Designing a nanobody against the chaperone NapD

How can a binder cover oily side chains while also satisfying the charged groups and exposed backbone around them? Burying nonpolar surface is generally favorable, but polar groups that lose their water need new partners. This is the problem posed by a patch of helices, loops and a short stretch of strand on the chaperone NapD from Denitratisoma.

The target sequence, which may be one domain of the protein: MDLVNRSAAFPVIPERQTVNLLSAILLAHPSGLESLRTALMALPGVEVHAASPQGKLIITLETTDDAETMSMFEAIGKMDEVLSATMVYHQTESDPDKEFSYETDAA

The starting binder, a 116-residue nanobody: QVQLVESGGGLVQPGGRLRLSCAASGFTDNILAMQWYRQSPGTERELVAAILILSGRADYGDSVKGRFTISRDNAKTTVYLEMNSLKPEDTATYYCSAWDEDNDYWGRGTQVTVSS

Here is the predicted structure of the unmutated complex.
Amino acid sequence: MDLVNRSAAFPVIPERQTVNLLSAILLAHPSGLESLRTALMALPGVEVHAASPQGKLIITLETTDDAETMSMFEAIGKMDEVLSATMVYHQTESDPDKEFSYETDAA
Amino acid sequence: QVQLVESGGGLVQPGGRLRLSCAASGFTDNILAMQWYRQSPGTERELVAAILILSGRADYGDSVKGRFTISRDNAKTTVYLEMNSLKPEDTATYYCSAWDEDNDYWGRGTQVTVSS
Repeated sequence: MDLVNRSAAFPVIPERQTVNLLSAILLAHPSGLESLRTALMALPGVEVHAASPQGKLIITLETTDDAETMSMFEAIGKMDEVLSATMVYHQTESDPDKEFSYETDAA
Repeated sequence: QVQLVESGGGLVQPGGRLRLSCAASGFTDNILAMQWYRQSPGTERELVAAILILSGRADYGDSVKGRFTISRDNAKTTVYLEMNSLKPEDTATYYCSAWDEDNDYWGRGTQVTVSS
């Protein structure tokens, strides 16, 4: 028997728009905060939820491609203004509230 | 060596349209995003549009929403800015920018002049 196991082993995923959500904490020099905000605004899918004068920012990244989301996170961490970037949450599903597909059998 | 080359600028009447192009070369991989900025003399540089190269997700400045469209070619080495319903206020030097995992890069700019 030479079946391709991928179709038999994989669960059925509902056809939905894929959302890759990543939350992170950025630490930045306070003197670089304006420049950092400008740079983050230039990346579609990035949202700044909080920023302190001391240089702590809470951001989210949301795209439809997981590799792109991770590459953006890595690139943000390499920005001159960013001292550190810490991933707090990462979800790669089409809907955070999605229900599992379930087939009822006749009994 | 990385280069961004803008083209397509020029003189156009109000209500007209232009298409800017930004060709990226020397990037062998990892271009994450590309942007269009503009700047008029005596003003601060303004983000016009941005696009994520892999997914094509785009975002726009408020002053151009509904009039401008950013896109990229199938090879993902060129981005375009379709500018419709142009106004005198759109007169500026337009700069292309690109980001990879390590650096950001800038083109030299192309002039757009909207004048009757």

Every structure and outcome here comes from computation, and none from a binding experiment. Residues are numbered sequentially along each chain, without an antibody scheme; CDR1, CDR2 and CDR3 are the nanobody's binding loops. Each variant alters the binder and is compared with the current lead, initially the starting design. Changes carry forward only when a variant takes the lead.

What happens when CDR2 takes Leu54 to Arg, Arg57 to Tyr and Asp59 to Glu? The variant is predicted to bind more weakly. In the current lead, Leu54 lies against target Asp65 and Glu68, Arg57 and Asp59 meet target Pro44, and Arg57 hydrogen-bonds to the backbone of target Glu62. The variant cannot be placed reliably, so its contacts are unknown.

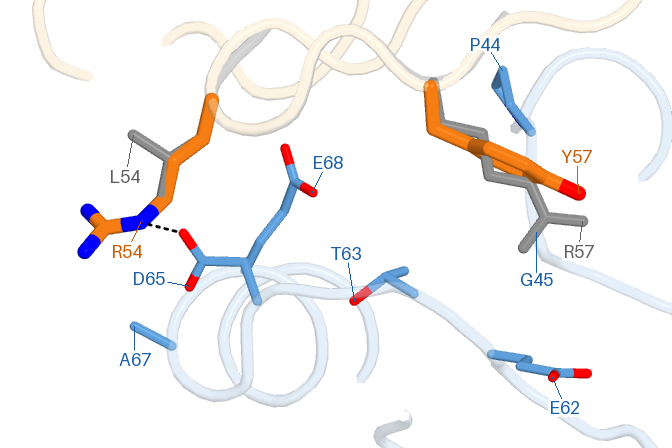
Arg57 to Tyr and Leu54 to Arg near target Pro44, Glu62 and Asp65, with old side chains gray, new ones orange and target residues blue. Each close-up shows one of several predicted models, with close polar atoms joined by dashes; the text goes by what most predictions agree on, which may be fewer bonds.

How does Arg57 to Ile fare alongside Trp99 to Leu? The pair underperforms in silico. Isoleucine lacks arginine's hydrogen-bonding group, and leucine offers less surface than the CDR3 tryptophan that covers target Leu43 and Met79. Either loss could matter, but there is no dependable structure to consult.

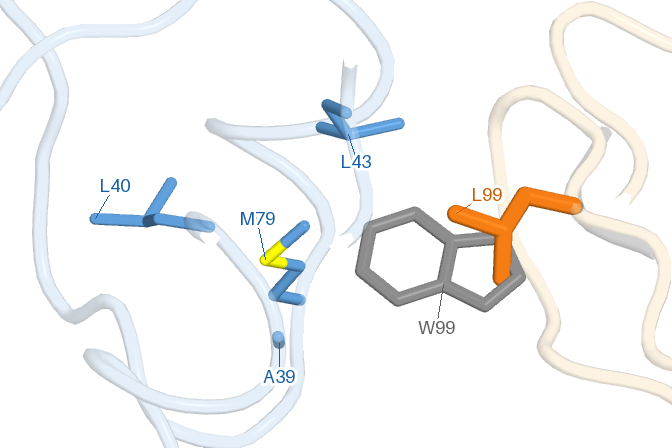
Trp99 to Leu, overlaid on the earlier pose near target Leu43 and Met79.

What follows from Ile51 to Tyr, Asp59 to Tyr and Asp102 to Pro? Together they are predicted to be harmful. Binder Ile51 only grazes target Pro44, Asp59 rests against it, and Asp102 forms a salt bridge with target Lys78. Proline cannot keep that charge pair and may constrain CDR3, though the new arrangement is uncertain.

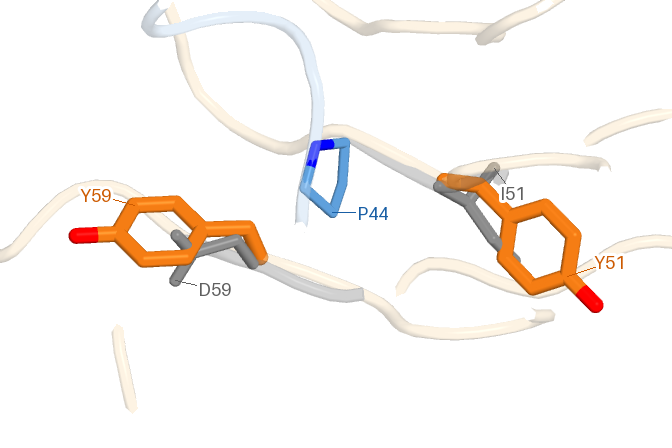
Asp59 to Tyr and Ile51 to Tyr, overlaid on the earlier pose beside target Pro44.

What about Gln35 to Tyr with Ala58 to Met? Weaker binding is predicted. Gln35 in CDR1 hydrogen-bonds to the backbone of target Ala42, whereas binder Ala58 hardly reaches the target. A bulky ring might not fit where the slender amide does, but no trustworthy pose confirms this.

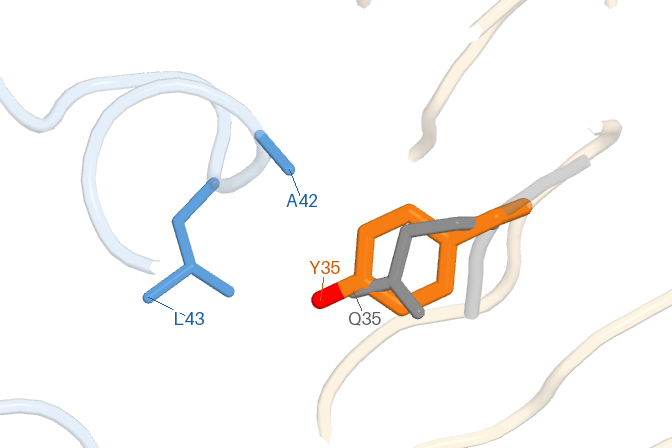
Gln35 to Tyr beside target Ala42 and Leu43.

How does the binder respond to Ile51 to Arg and Leu52 to Val? It underperforms in silico. Binder Ile51 is peripheral, but Leu52 spans target Pro44, Glu68 and Met72, linking a loop to a helix. The shorter valine may fall short of that span, although the variant's placement is unresolved.

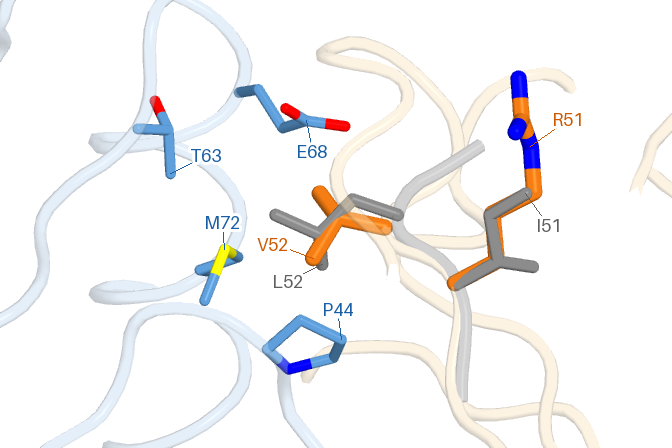
Leu52 to Val and Ile51 to Arg, overlaid on the earlier pose near target Pro44, Glu68 and Met72.

What comes of Ala33 to Phe, Gln35 to Tyr and Asp59 to Gln? The set is predicted to be harmful. The original residues line target Leu43, Ala42 and Pro44 respectively, the alanine only loosely. New aromatic rings in CDR1 could crowd this stretch, an inference made without a reliable model of the variant.

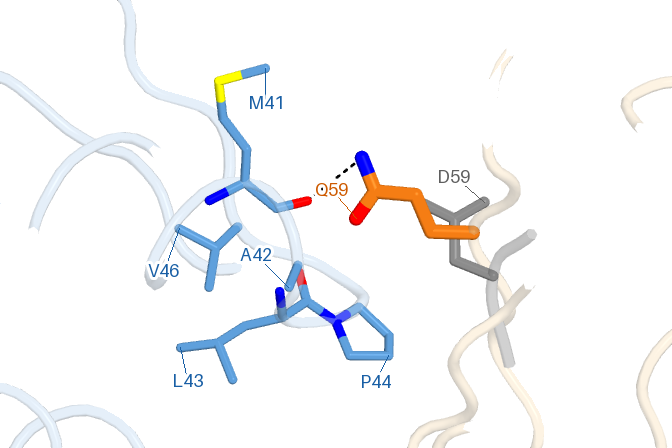
Asp59 to Gln near target Ala42, Leu43 and Pro44.

What is the effect of Leu54 to Arg with Glu101 to Lys? This variant is predicted to bind more tightly and becomes the current lead. Binder Arg54 keeps the backbone hydrogen bond to target Glu68 and adds a salt bridge to target Asp65. Binder Lys101 meets target Ala75 but sits near the like-charged Lys78, which loses its salt bridges to binder positions 101 and 102. The new CDR2 charge pair plausibly outweighs that cost, though neither change is tested alone.

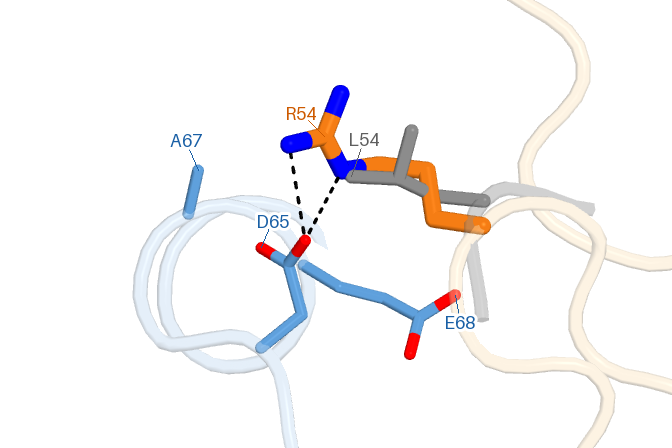
Leu54 to Arg beside target Asp65, Ala67 and Glu68.

Where do Leu52 to Val, Ser55 to Tyr and Lys101 to Arg leave the design? It is predicted to bind far more weakly. In the current lead, Ser55 hydrogen-bonds to target Glu68 through both backbone and side chain, and Leu52 lies against the same glutamate. Tyrosine may be too large for this snug arrangement, but the variant yields no clear pose.

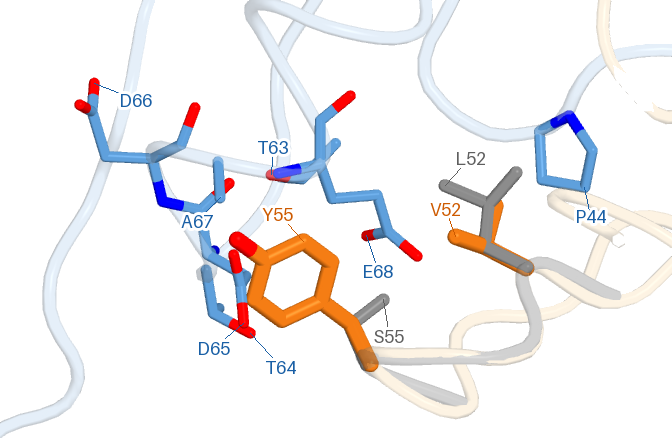
Leu52 to Val and Ser55 to Tyr, overlaid on the earlier pose near target Pro44, Thr63 and Glu68.

How do Leu32 to Phe, Ile51 to Glu and Ile53 to Val turn out? The combination underperforms in silico. Binder Leu32 leans on Ser71 in a target helix, while both isoleucines make only glancing contact. With the new geometry undetermined, the contacts do not explain the decline.

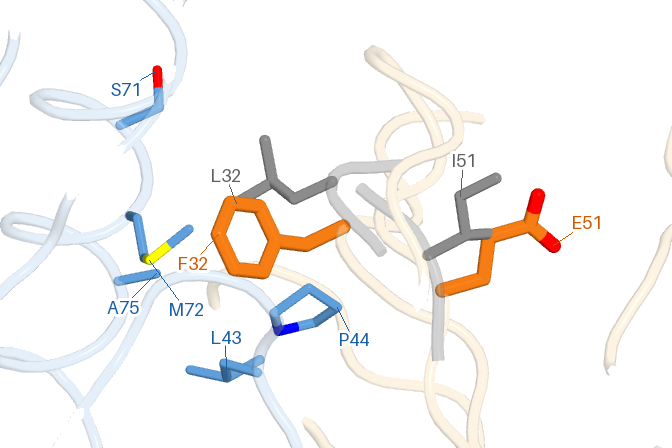
Leu32 to Phe and Ile51 to Glu near target Pro44, Ser71 and Met72.

What if CDR2 receives Ile53 to Leu, Ser55 to Tyr and Arg57 to Lys? The result is predicted to be very harmful. No convincing pose emerges, but the changes put at risk serine's hydrogen bonds to target Glu68 and arginine's to the backbone of target Glu62. Tyr55 again accompanies a large decline, suggesting that this position needs a small side chain.

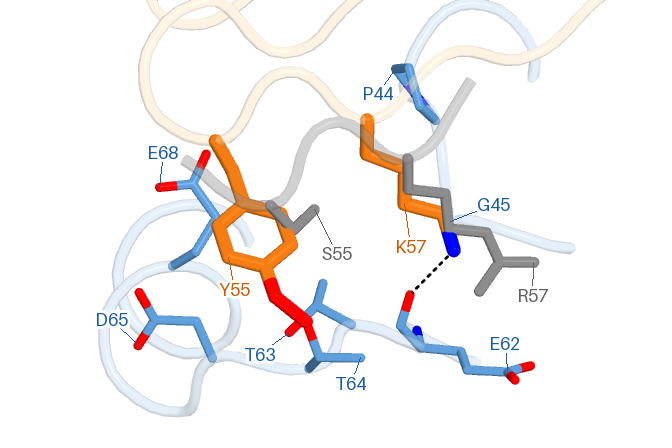
Ser55 to Tyr and Arg57 to Lys near target Pro44, Glu62 and Glu68.

What results from Ile53 to Met, Arg57 to Leu and Asp102 to Phe? The variant outperforms the current lead in silico and replaces it. Binder Leu57 stays on target Pro44 but gives up target Gly45 and Glu62, while Met53 remains marginal. Binder Phe102 now lies against target Lys78, and Lys101 gains a salt bridge to target Glu74. These CDR3 gains may compensate for the CDR2 losses.

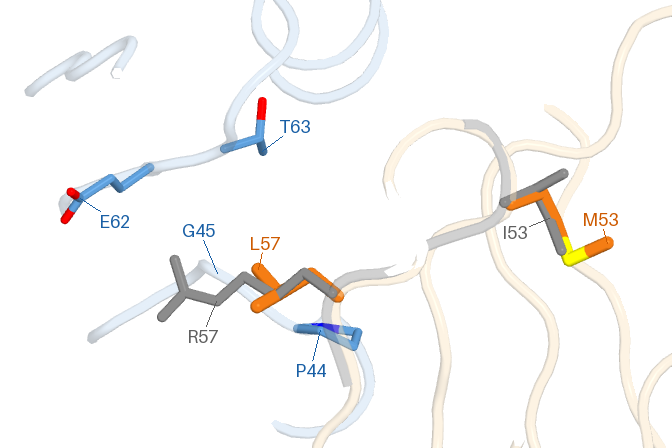
Arg57 to Leu and Ile53 to Met, shown with target Pro44, Gly45 and Glu62.

How does the design take Met53 to Ile, Arg54 to Glu and Trp99 to Phe? Much weaker binding is predicted. Glutamate puts negative charge where arginine pairs with target Asp65, and phenylalanine shrinks the ring covering target Leu43, Ala75 and Met79. Repulsion is a reasonable suspect, but without a credible pose the causes remain open.

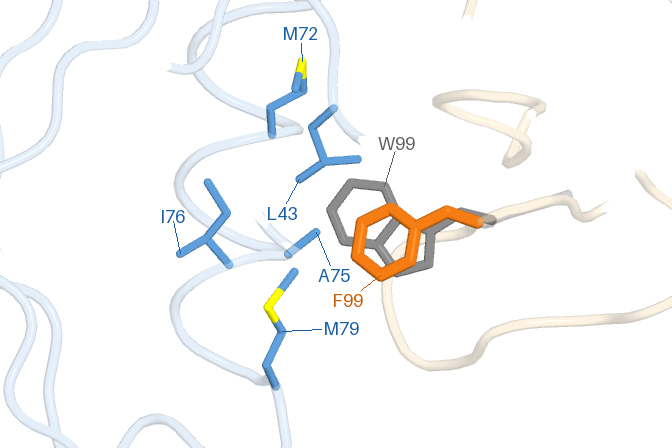
Trp99 to Phe among target Leu43, Met72, Ala75 and Met79.

And Arg54 to Glu with Leu57 to Arg? This pair underperforms in silico. Binder Arg57 recovers its hydrogen bond to the backbone of target Glu62, but Glu54 faces target Asp65 with a like charge in place of a salt bridge. Binder Lys101 also loses its bridge to target Glu74. Poorer charge matching seems the likeliest cause.

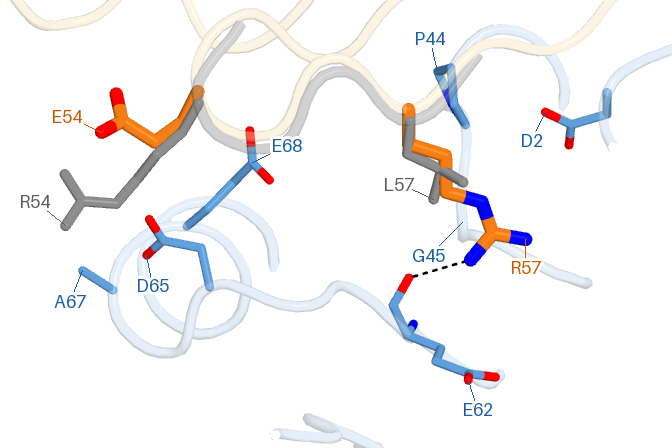
Arg54 to Glu and Leu57 to Arg near target Glu62, Asp65 and Glu68.

What do Trp99 to Phe and Asp104 to Thr do in CDR3? They are predicted to be helpful, and both enter the current lead. The smaller ring still reaches target Leu43, Ala75 and Met79, so it appears sufficient for this nonpolar patch. Binder Gln35 settles against target Ala42, while Lys101 eases off target Ala75. Binder position 104 has no lasting target contact before or after, so any contribution is probably indirect.

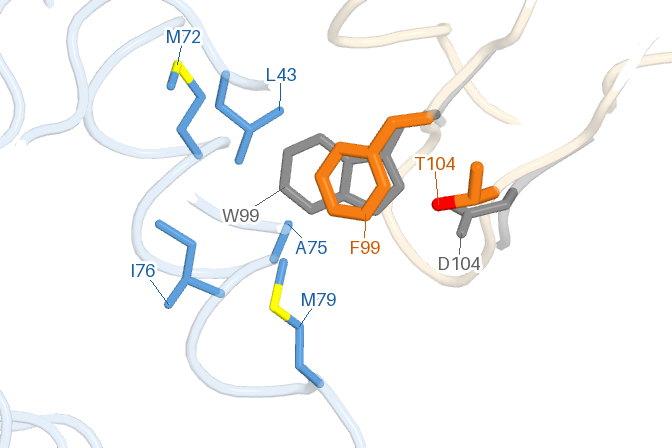
Trp99 to Phe and Asp104 to Thr, shown with target Leu43, Ala75 and Met79.

How do Met53 to Ile, Leu57 to Ile and Lys101 to Arg compare? They are predicted to be about neutral, and the current lead stays. Binder residue 57 trades target Pro44 for Thr63, and Arg101 forms a salt bridge with target Glu74. Binder Leu32 gains target Met72 as Gln35 loosens against target Ala42, so gains and losses may cancel.

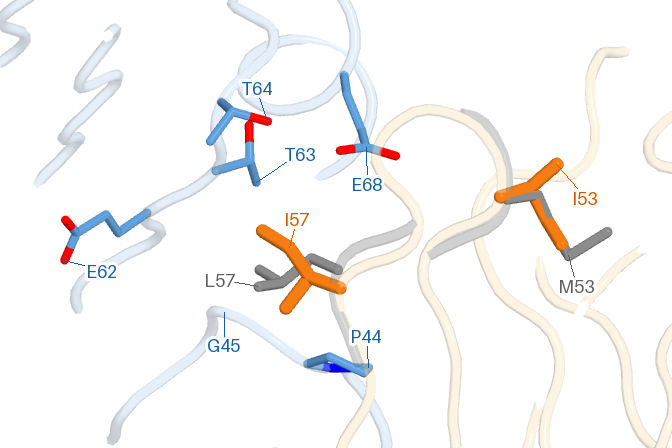
Leu57 to Ile and Met53 to Ile near target Pro44, Thr63 and Glu68.

What happens with Gln35 to Gly, Ala58 to Met and Asp59 to Val? The variant is predicted to bind far more weakly. Binder Val59 still meets target Pro44 and Met58 only brushes it, but Gly35 loses both the hydrogen bond and the close fit to target Ala42. That loss is the most evident explanation, and a new contact between binder Leu32 and target Met72 does not rescue the variant.

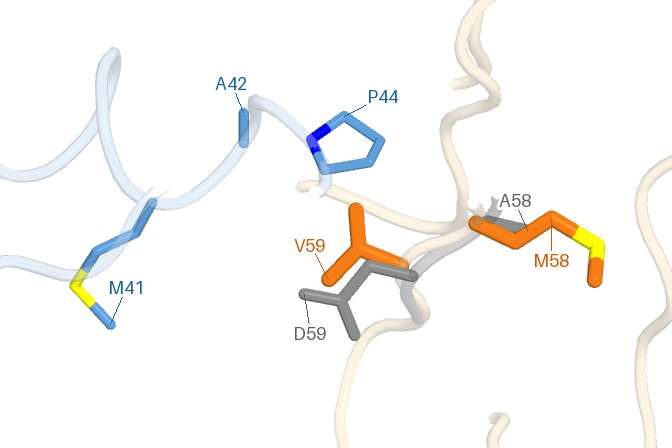
Asp59 to Val and Ala58 to Met near target Ala42 and Pro44, with the old binder overlaid on the new pose.

What follows from Leu57 to Arg, Asp100 to Thr and Phe102 to Asp? Tighter binding is predicted, making this the current lead. Binder Arg57 regains target Gly45 and the hydrogen bond to the backbone of target Glu62. Binder Thr100 and Asp102 merely skim the target helix, but Leu32 and Phe99 both gain contact with target Met72. The restored bond and fuller nonpolar cover may each contribute.

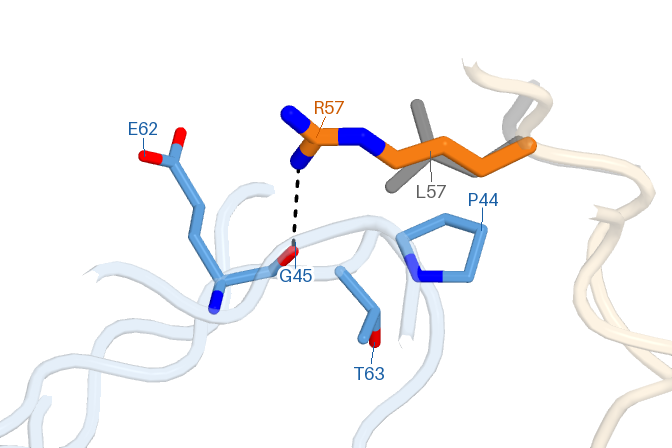
Leu57 to Arg beside target Pro44, Gly45 and Glu62.

How does Gln35 to Glu fare with Leu52 to Phe? It underperforms severely in silico. Charged glutamate cannot donate a hydrogen bond to the backbone of target Ala42 as glutamine can, and phenylalanine may overfill leucine's place among target Pro44, Thr63, Glu68 and Met72. Both ideas are tentative because the variant has no well-defined placement.

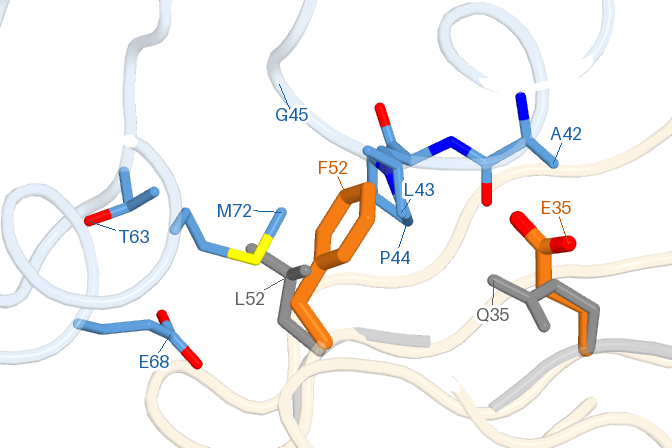
Leu52 to Phe and Gln35 to Glu, overlaid on the earlier pose near target Ala42, Pro44 and Met72.

The best design overall carries Ile53 to Met, Leu54 to Arg, Trp99 to Phe, Asp100 to Thr, Glu101 to Lys and Asp104 to Thr. It far outperforms the start in silico, and its interface is modelled with confidence.

Its sequence: QVQLVESGGGLVQPGGRLRLSCAASGFTDNILAMQWYRQSPGTERELVAAILMRSGRADYGDSVKGRFTISRDNAKTTVYLEMNSLKPEDTATYYCSAFTKDNTYWGRGTQVTVSS

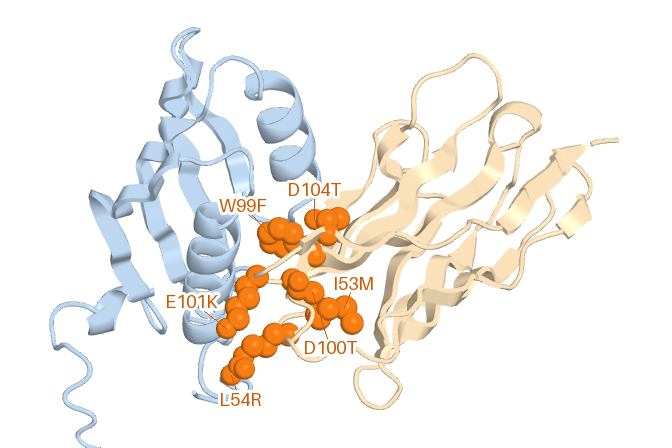
The final complex, with the target pale blue, the binder pale orange and side chains that differ from the start as orange spheres.

Against this target, the predictions favor a nonpolar center ringed by well-matched polar groups. Binder Leu32, Leu52 and an aromatic residue at 99 gather around target Met72, with Phe99 also covering target Leu43, Ala75 and Met79. Binder Leu47 meets target Ala42, while Ala50 and Asp59 rest on target Pro44. Around these, the favored binder residues are glutamine at 35 for the backbone of target Ala42, arginine at 54 for target Asp65, and a small serine at 55 for target Glu68. Arginine at 57 reaches the backbone of target Glu62, though leucine can be tolerated there, and salt bridges to target Lys78 appear dispensable.

The predictions disfavor negative charge at binder position 54, a bulky ring at 55, resizing Leu52 and replacing Gln35. Variants that alter binder Ile51 or Asp59 also consistently underperform in silico. Because every variant combines changes, these preferences are inferences from recurring patterns.